# A Nanobody on a DUF1320 Domain: Reading an Interface Residue by Residue

## The Starting Design

The target is a DUF1320 domain-containing protein from Lentisphaerota, and the sequence used here may be only one domain of it. The binder is a nanobody of 113 residues, numbered sequentially along the chain rather than by an antibody scheme.

Target sequence: MGNYLDYGTLEQRMTAVRLQALCNVEGAELTGLAAAVIERAEALVDSFAAVRYQVPMTRNELLEEWTLRIAEYELYKRGPGGAVPEKIRESYRECLDRLADLSAGKLQFSTAVSQPASARGQSLDVPGGESFFDSKSMNGY

Starting binder sequence: QVQLQESGGGLVQAGGSLRLSCAASGNTFRLYILGWYRQAPGKEREFVAAISRNGTTAYADSVKGRFTISRDNAKNTVYLQMNSLKPEDTAVYYCASRLGDYWGQGTQVTVSS

Predicted starting complex, target first:
Amino acid sequence: MGNYLDYGTLEQRMTAVRLQALCNVEGAELTGLAAAVIERAEALVDSFAAVRYQVPMTRNELLEEWTLRIAEYELYKRGPGGAVPEKIRESYRECLDRLADLSAGKLQFSTAVSQPASARGQSLDVPGGESFFDSKSMNGY
Amino acid sequence: QVQLQESGGGLVQAGGSLRLSCAASGNTFRLYILGWYRQAPGKEREFVAAISRNGTTAYADSVKGRFTISRDNAKNTVYLQMNSLKPEDTAVYYCASRLGDYWGQGTQVTVSS
Repeated sequence: MGNYLDYGTLEQRMTAVRLQALCNVEGAELTGLAAAVIERAEALVDSFAAVRYQVPMTRNELLEEWTLRIAEYELYKRGPGGAVPEKIRESYRECLDRLADLSAGKLQFSTAVSQPASARGQSLDVPGGESFFDSKSMNGY
Repeated sequence: QVQLQESGGGLVQAGGSLRLSCAASGNTFRLYILGWYRQAPGKEREFVAAISRNGTTAYADSVKGRFTISRDNAKNTVYLQMNSLKPEDTAVYYCASRLGDYWGQGTQVTVSS
């Protein structure tokens, strides 16, 4: 479904009951609305990553979690009254801080294709992905 | 409930090495991503490294190449191997759930020049 986050994962993490309550719809309409929220969350992640990386990036569990937290925030924000629990808002803020670090080059993923660290040791990825743009020209953050 | 218990901190000379450990227990969902943060006196807590259950890693630029995060999923233990230590690495190091819900008590690392 998505590049970083699937609807099934979002539903498992939030529960179907909570999703239905926040979206005030069910069935195919719920799935369609949730997919749109996921797409927007992924676009936000990509807007930060595109400063230094080709987007979409290779999927990983950290990108999935950040996308999930953003999607969760957006679902609460659009729900009745627009109230977002403080825990959800704090998680969203943490994700934005890590995405800003990604844009600034202060945080880097391993570029090795899903290789466990046990055999290779370190991910000395000094190039940090060869699709870097000059960060001054990308101003994505 | 989640418990995170750090060990391995101490005093070391610049250029030396330490290995931190964090024993994690609790709901597997909340332990999916584990990591290390640090806080020096008078400074904000900063991200150091994170690792997912399948081995995806991320590092702060200031430690990349010197620190290595790893985990043993059978023991639910995450490690931080810290090499080429500098006085700037002096801080309390916290093991954390990536979800931000749980933190360990912290372990002091002091690097003398």

The binding verdicts below come from scoring the interfaces of predicted structures; neither the structures nor the outcomes have been measured.

In the starting model, the binder's CDR2 does much of the work. Its Ser52 hydrogen-bonds to the target's Glu61, and the backbones of Arg53 and Asn54 reach the same glutamate. Thr56 rests against the target's Asn60 and Leu62, while Ala58 sits against Leu107 and Phe109 on a target strand. Backbone pairing from Thr57, Tyr59 and Asp61 to the target's Ser110, Gln108 and Lys106 holds this edge together. CDR1 adds Tyr32 and Ile33 against the target's helical residues Glu61, Leu62 and Glu65. In CDR3, Leu99 lies on the target's Arg69, and from the framework Tyr37 hydrogen-bonds to the target's Glu94.

Each variant below is built on the incumbent, the best design so far, and compared with it.

## CDR2 between Helix and Strand

Carrying N54R/T57S, the binder is predicted to bind better than the incumbent, and both mutations are carried forward. Arg54 keeps the backbone hydrogen bond and the packing that Asn54 had with the target's Glu61, and adds a salt bridge to it. Ser57 preserves the backbone pairing with the target's Ser110. The new pairing of opposite charges may help, but the whole pose also shifts, and the two mutations are not tested apart.

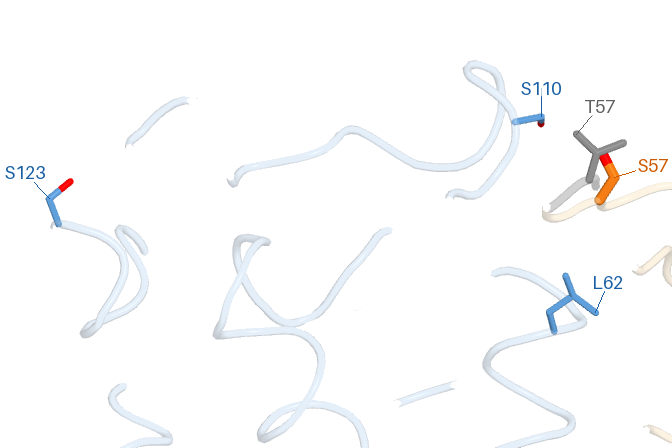
T57S in close-up, with the old side chain gray, the new one orange and the target's Leu62, Ser110 and Ser123 blue. The close-ups each come from a single predicted structure, whose polar contacts are dashed; a bond that most other predictions lack is treated as absent in the text.

With S52L, the binder is expected to bind far less tightly, so the incumbent stays. Ser52 sits in CDR2, packed on the target's Glu61 and hydrogen-bonded to it. The model does not settle where Leu52 would go, so there are no new contacts to compare. A likely reason is polarity: leucine's hydrocarbon side chain cannot hydrogen-bond to a glutamate.

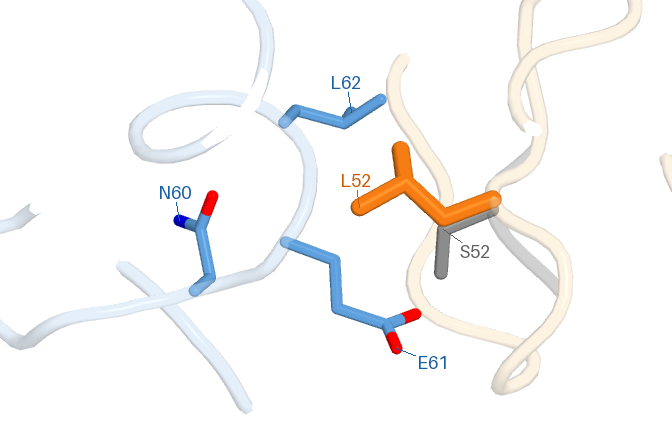
S52L, with the variant laid onto the earlier design's pose, beside the target's Asn60, Glu61 and Leu62.

Flagging A58D/L99R — probably far looser than the incumbent, which is kept. Ala58 packs on the target's Leu107 and Phe109; Leu99, in CDR3, makes only light contact with the target's Glu65, Trp66, Glu94 and Cys95. Neither new side chain is placed reliably. Aspartate is larger than alanine and charged, which probably suits the space beside Leu107 and Phe109 poorly, but the pair cannot show which mutation does the damage.

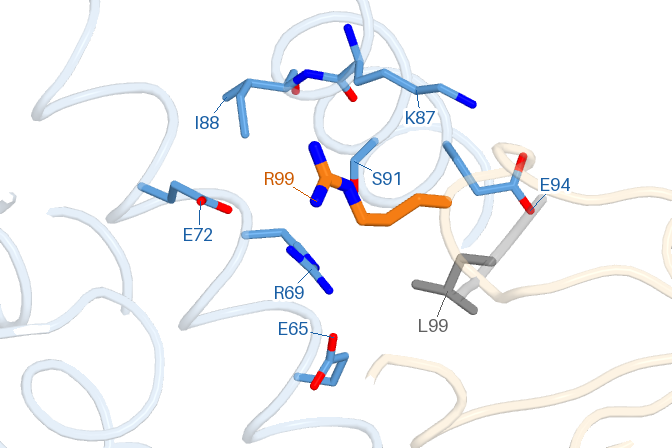
L99R, with the variant laid onto the earlier design's pose, near the target's Glu65, Arg69, Glu72, Lys87, Ile88, Ser91 and Glu94.

Carrying T56K, the binder is predicted to bind far worse than the incumbent, and the mutation is dropped. Thr56 is a CDR2 residue that packs on the target's Asn60 and Leu62. The position of Lys56 is left uncertain. Lysine is more polar than threonine, so it is probably a weaker partner for the greasy Leu62.

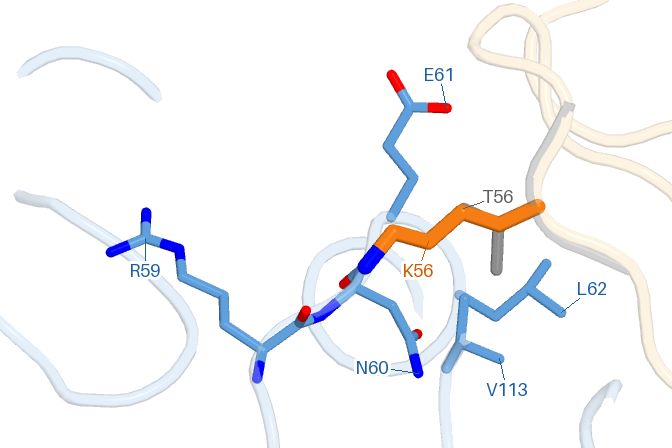
T56K, with the variant laid onto the earlier design's pose, near the target's Arg59, Asn60, Glu61, Leu62 and Val113.

## CDR3 over the Helices

With R98L, the binder is expected to bind more tightly, and Leu98 joins the incumbent. The binder's Arg98 lies in CDR3, close to the target's Arg69, where two positive charges face each other. Leu98 itself makes only glancing contact with the target's Trp66, Ser91 and Glu94, but its neighbor Leu99 now packs on Arg69. Relief of the charge repulsion is the likeliest explanation.

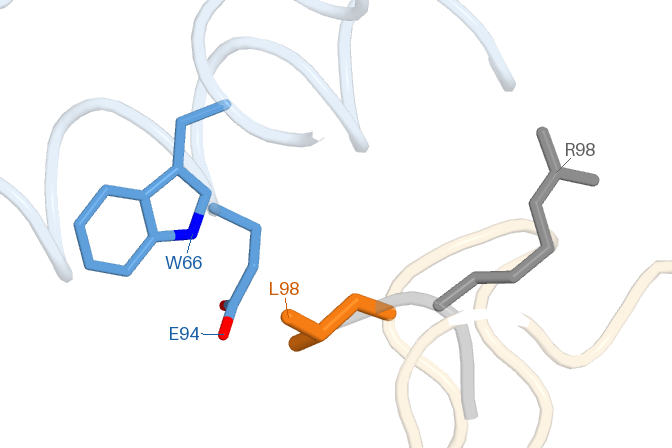
R98L, with the old binder laid onto the new pose, beside the target's Trp66 and Glu94.

## CDR2 beside Leu62 and Phe109

Flagging T56R/A58V — probably far looser than the incumbent, which remains in place. Thr56 has been packing on the target's Asn60 and Leu62, and Ala58 on its Leu107 and Phe109. No dependable placement emerges for Arg56 or Val58. Both replacements are bulkier than the originals, which may crowd this stretch, though their separate effects are unknown.

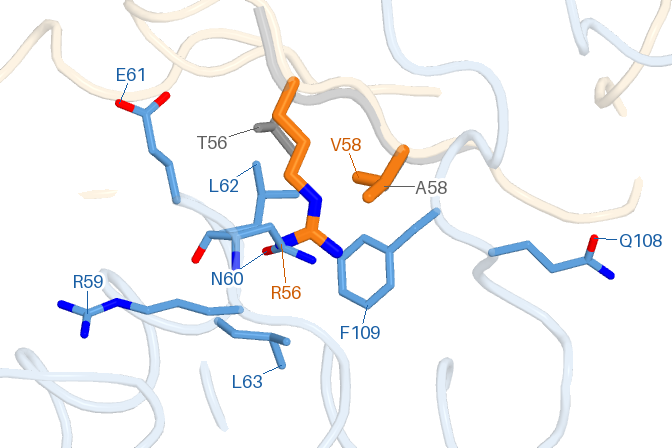
T56R/A58V, with the variant laid onto the earlier design's pose, near the target's Arg59, Asn60, Glu61, Leu62, Leu63, Gln108 and Phe109.

Carrying A58F, the binder is predicted to bind far worse than the incumbent, and Ala58 is retained. This is a single mutation at the position facing the target's Leu107 and Phe109. Phenylalanine is hydrophobic, as those neighbors are, yet the model cannot place it with any certainty. Size is the probable obstacle: an aromatic ring needs much more room than alanine's methyl group.

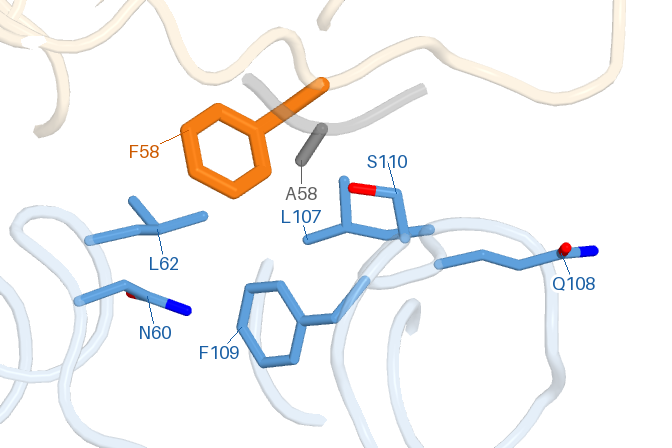
A58F in close-up, with the target's Asn60, Leu62, Leu107, Gln108, Phe109 and Ser110.

## CDR2 and CDR3 Side by Side

With A50N/L98F, the binder is expected to bind far less tightly, and neither mutation is kept. Ala50, in CDR2, has no steady contact with the target; Asn50 only grazes the target's Leu62 and Arg98. Phe98 packs on the target's Trp66, Glu94 and Cys95, more than Leu98 manages, while the binder's Lys64 loses its hydrogen bond to the target's Gln108. That loss is small beside the predicted drop, so the contacts do not fully explain it, and the two mutations remain entangled.

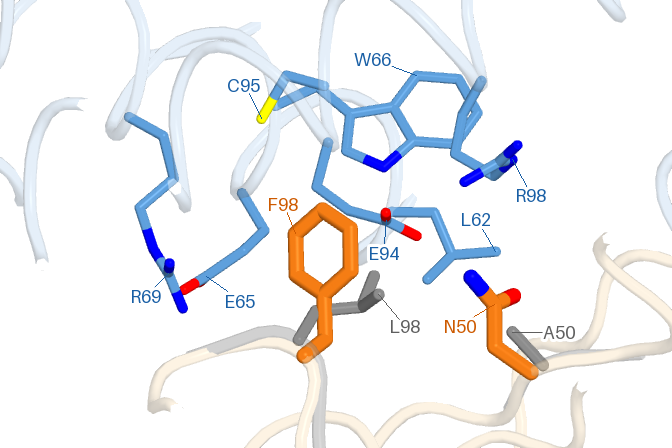
L98F and A50N, with the target's Leu62, Glu65, Trp66, Arg69, Glu94, Cys95 and Arg98.

Flagging T56N/S57A — probably far looser than the incumbent, which carries on unchanged. Asn56 still packs on the target's Asn60 and gains a hydrogen bond to the backbone of Glu61, but it gives up Thr56's packing on Leu62. Ala57 keeps the backbone pairing with Ser110. The lost contact with Leu62 may matter, since asparagine is more polar than threonine, but the blame cannot be divided between the two mutations.

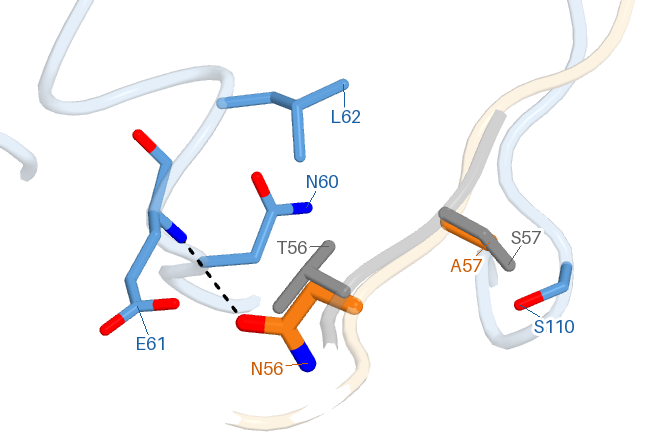
T56N/S57A in close-up, with the target's Asn60, Glu61, Leu62 and Ser110.

Carrying A50Y/R54H, the binder is predicted to bind far worse than the incumbent, so both original residues stay. Arg54 has been meeting the target's Glu61 through packing, a salt bridge and a backbone hydrogen bond, whereas Ala50 has no lasting contact. Neither Tyr50 nor His54 can be located reliably. Histidine usually carries less positive charge than arginine, a plausible handicap opposite glutamate, but the bulky Tyr50 could equally be responsible.

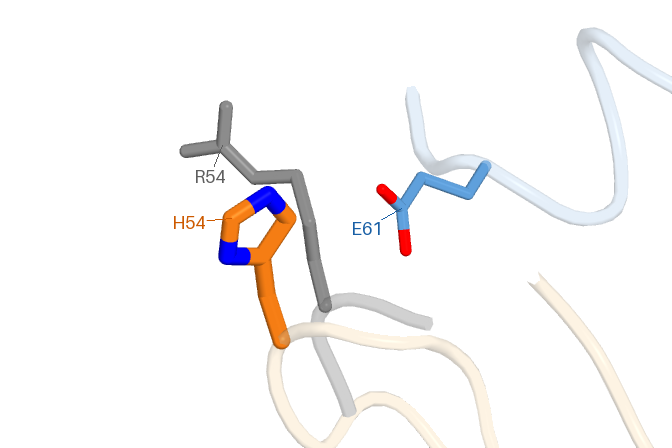
R54H in close-up, with the target's Glu61.

## The Small Residue in CDR3

With L99A, the binder is expected to bind far more tightly, and Ala99 enters the incumbent. Leu99 packs on the target's Arg69; Ala99 does too, and its backbone now hydrogen-bonds to the target's Ser91. Nearby, the binder's Leu98 packs on the target's Leu62 and Glu65, and Tyr37 on its Arg98. Arg54 loses its salt bridge to Glu61, so that bridge is evidently not essential to a favorable prediction. The smaller side chain probably lets CDR3 settle closer to the helices.

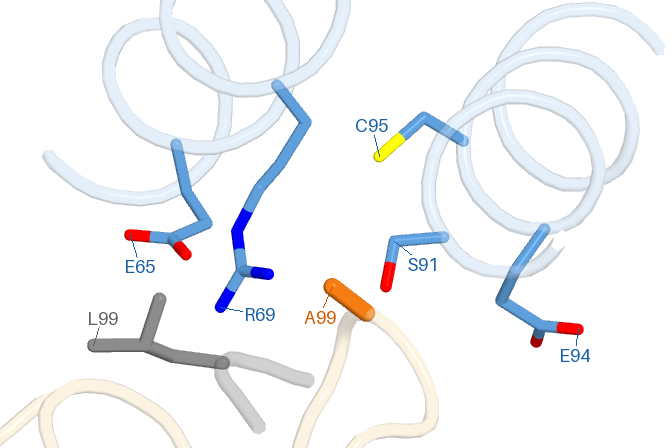
L99A, with the old binder laid onto the new pose, near the target's Glu65, Arg69, Ser91, Glu94 and Cys95.

## Ala58 against the Strand

Flagging A58T — probably far looser than the incumbent, which keeps its alanine. Thr58 retains the packing on the target's Leu107 and Phe109, adds Leu62, and hydrogen-bonds to the backbone of Gln108. The binder's Tyr37, however, stops packing on the target's Arg98. On contacts alone this variant looks no poorer, so they do not account for the result; threonine's extra size may carry a cost that they do not show.

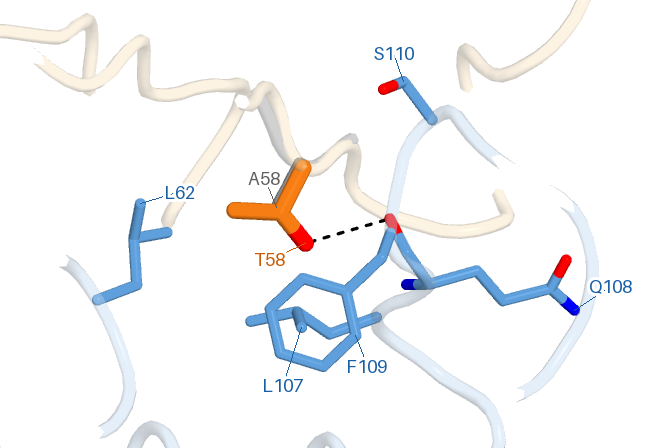
A58T in close-up, with the target's Leu62, Leu107, Gln108, Phe109 and Ser110.

## CDR3 at Arg69 and Ser91

Carrying A99G, the binder is predicted to bind worse than the incumbent, and Ala99 stays. Gly99 only brushes the target's Glu90, Ser91 and Glu94, losing both the packing on Arg69 and the backbone hydrogen bond to Ser91. The binder's Leu98 also lets go of the target's Leu62. Glycine has no side chain beyond hydrogen, so it probably offers too little surface here.

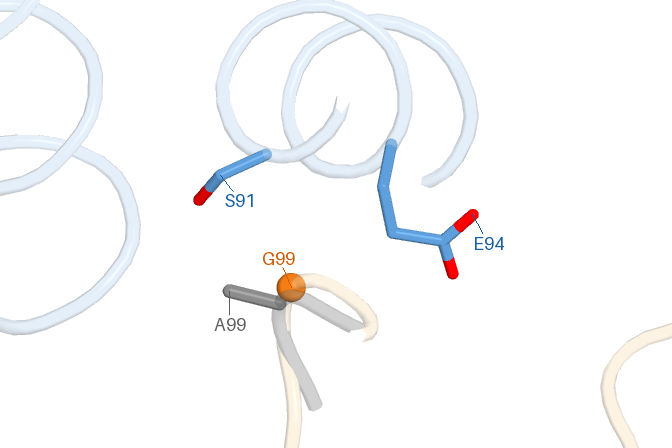
A99G, with the old binder laid onto the new pose, beside the target's Ser91 and Glu94.

With D101N, the binder is expected to bind far less tightly, and the mutation is set aside. In CDR3, Asp101 forms a salt bridge with the target's Arg69 and a hydrogen bond to its Ser91. Asn101 has neither and packs on Glu90 instead, while the pose shifts. The binder's Arg54 regains its salt bridge to Glu61, without rescuing the prediction. Losing the negative charge opposite Arg69 is the likely cause.

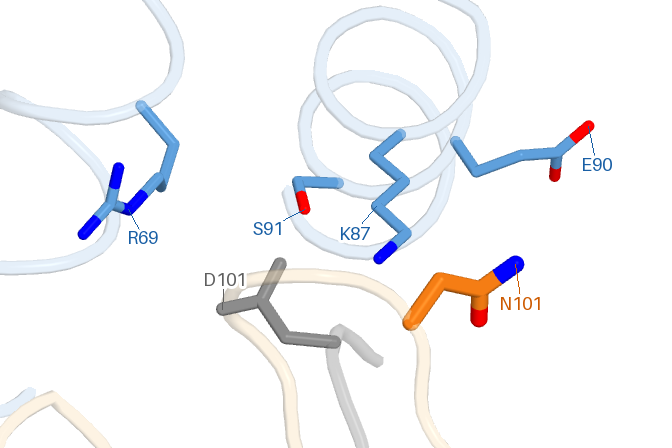
D101N in close-up, with the target's Arg69, Lys87, Glu90 and Ser91.

Flagging D101Q — probably looser than the incumbent, which again keeps Asp101. Gln101 lies loosely near the target's Glu65, Arg69, Lys87 and Ser91, with neither the salt bridge nor the hydrogen bond. The pose shifts here too, and Arg54 again recovers its salt bridge to Glu61. Glutamine is longer than asparagine but equally uncharged, so the same inference about lost charge holds.

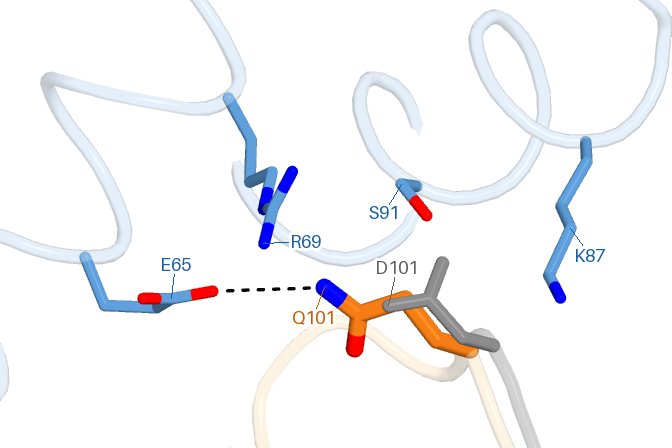
D101Q in close-up, with the target's Glu65, Arg69, Lys87 and Ser91.

## The Final Interface

The overall best is the variant that gained L99A. It differs from the starting design by N54R/T57S/R98L/L99A and is predicted to bind far better than it.

Final binder sequence: QVQLQESGGGLVQAGGSLRLSCAASGNTFRLYILGWYRQAPGKEREFVAAISRRGTSAYADSVKGRFTISRDNAKNTVYLQMNSLKPEDTAVYYCASLAGDYWGQGTQVTVSS

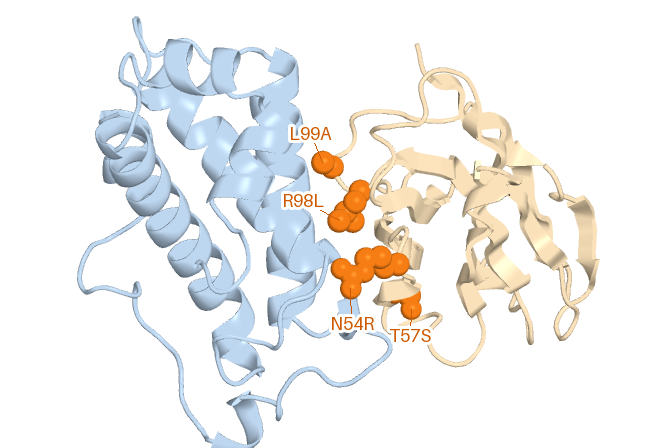
The whole final complex, with the target pale blue, the binder pale orange and the side chains that differ from the start shown as orange spheres.

## What This Target Wants from a Binder

The predictions favor a CDR2 that is polar at Glu61 and compact along the strand. Position 52 appears to need a small polar residue such as serine, and leucine fares badly there. Arginine at 54 sits well beside Glu61, though its benefit arrived together with T57S and its salt bridge comes and goes. Threonine is favored at 56, beside Leu62: lysine fails alone, and arginine and asparagine fail in combinations. At 58, next to Leu107 and Phe109, the case for alanine is strongest. Phenylalanine and threonine each fail alone, and aspartate and valine fail in pairs, so anything larger is best avoided.

In CDR3, the predictions favor an uncharged, medium-sized leucine at 98, away from the repulsion of Arg69; phenylalanine was tried only alongside A50N, so its own effect is open. Position 99 wants alanine, since leucine and glycine, on either side of it in size, both look weaker. Position 101 wants the negative charge of aspartate, to pair with Arg69 and reach Ser91; neutral look-alikes lose both contacts. Position 50 remains unresolved, because its mutations were tried only in company.

The broader lesson is that adding contacts does not guarantee a better prediction. On this surface, small residues where space seems tight and opposite charges where the target is charged are what the predictions reward.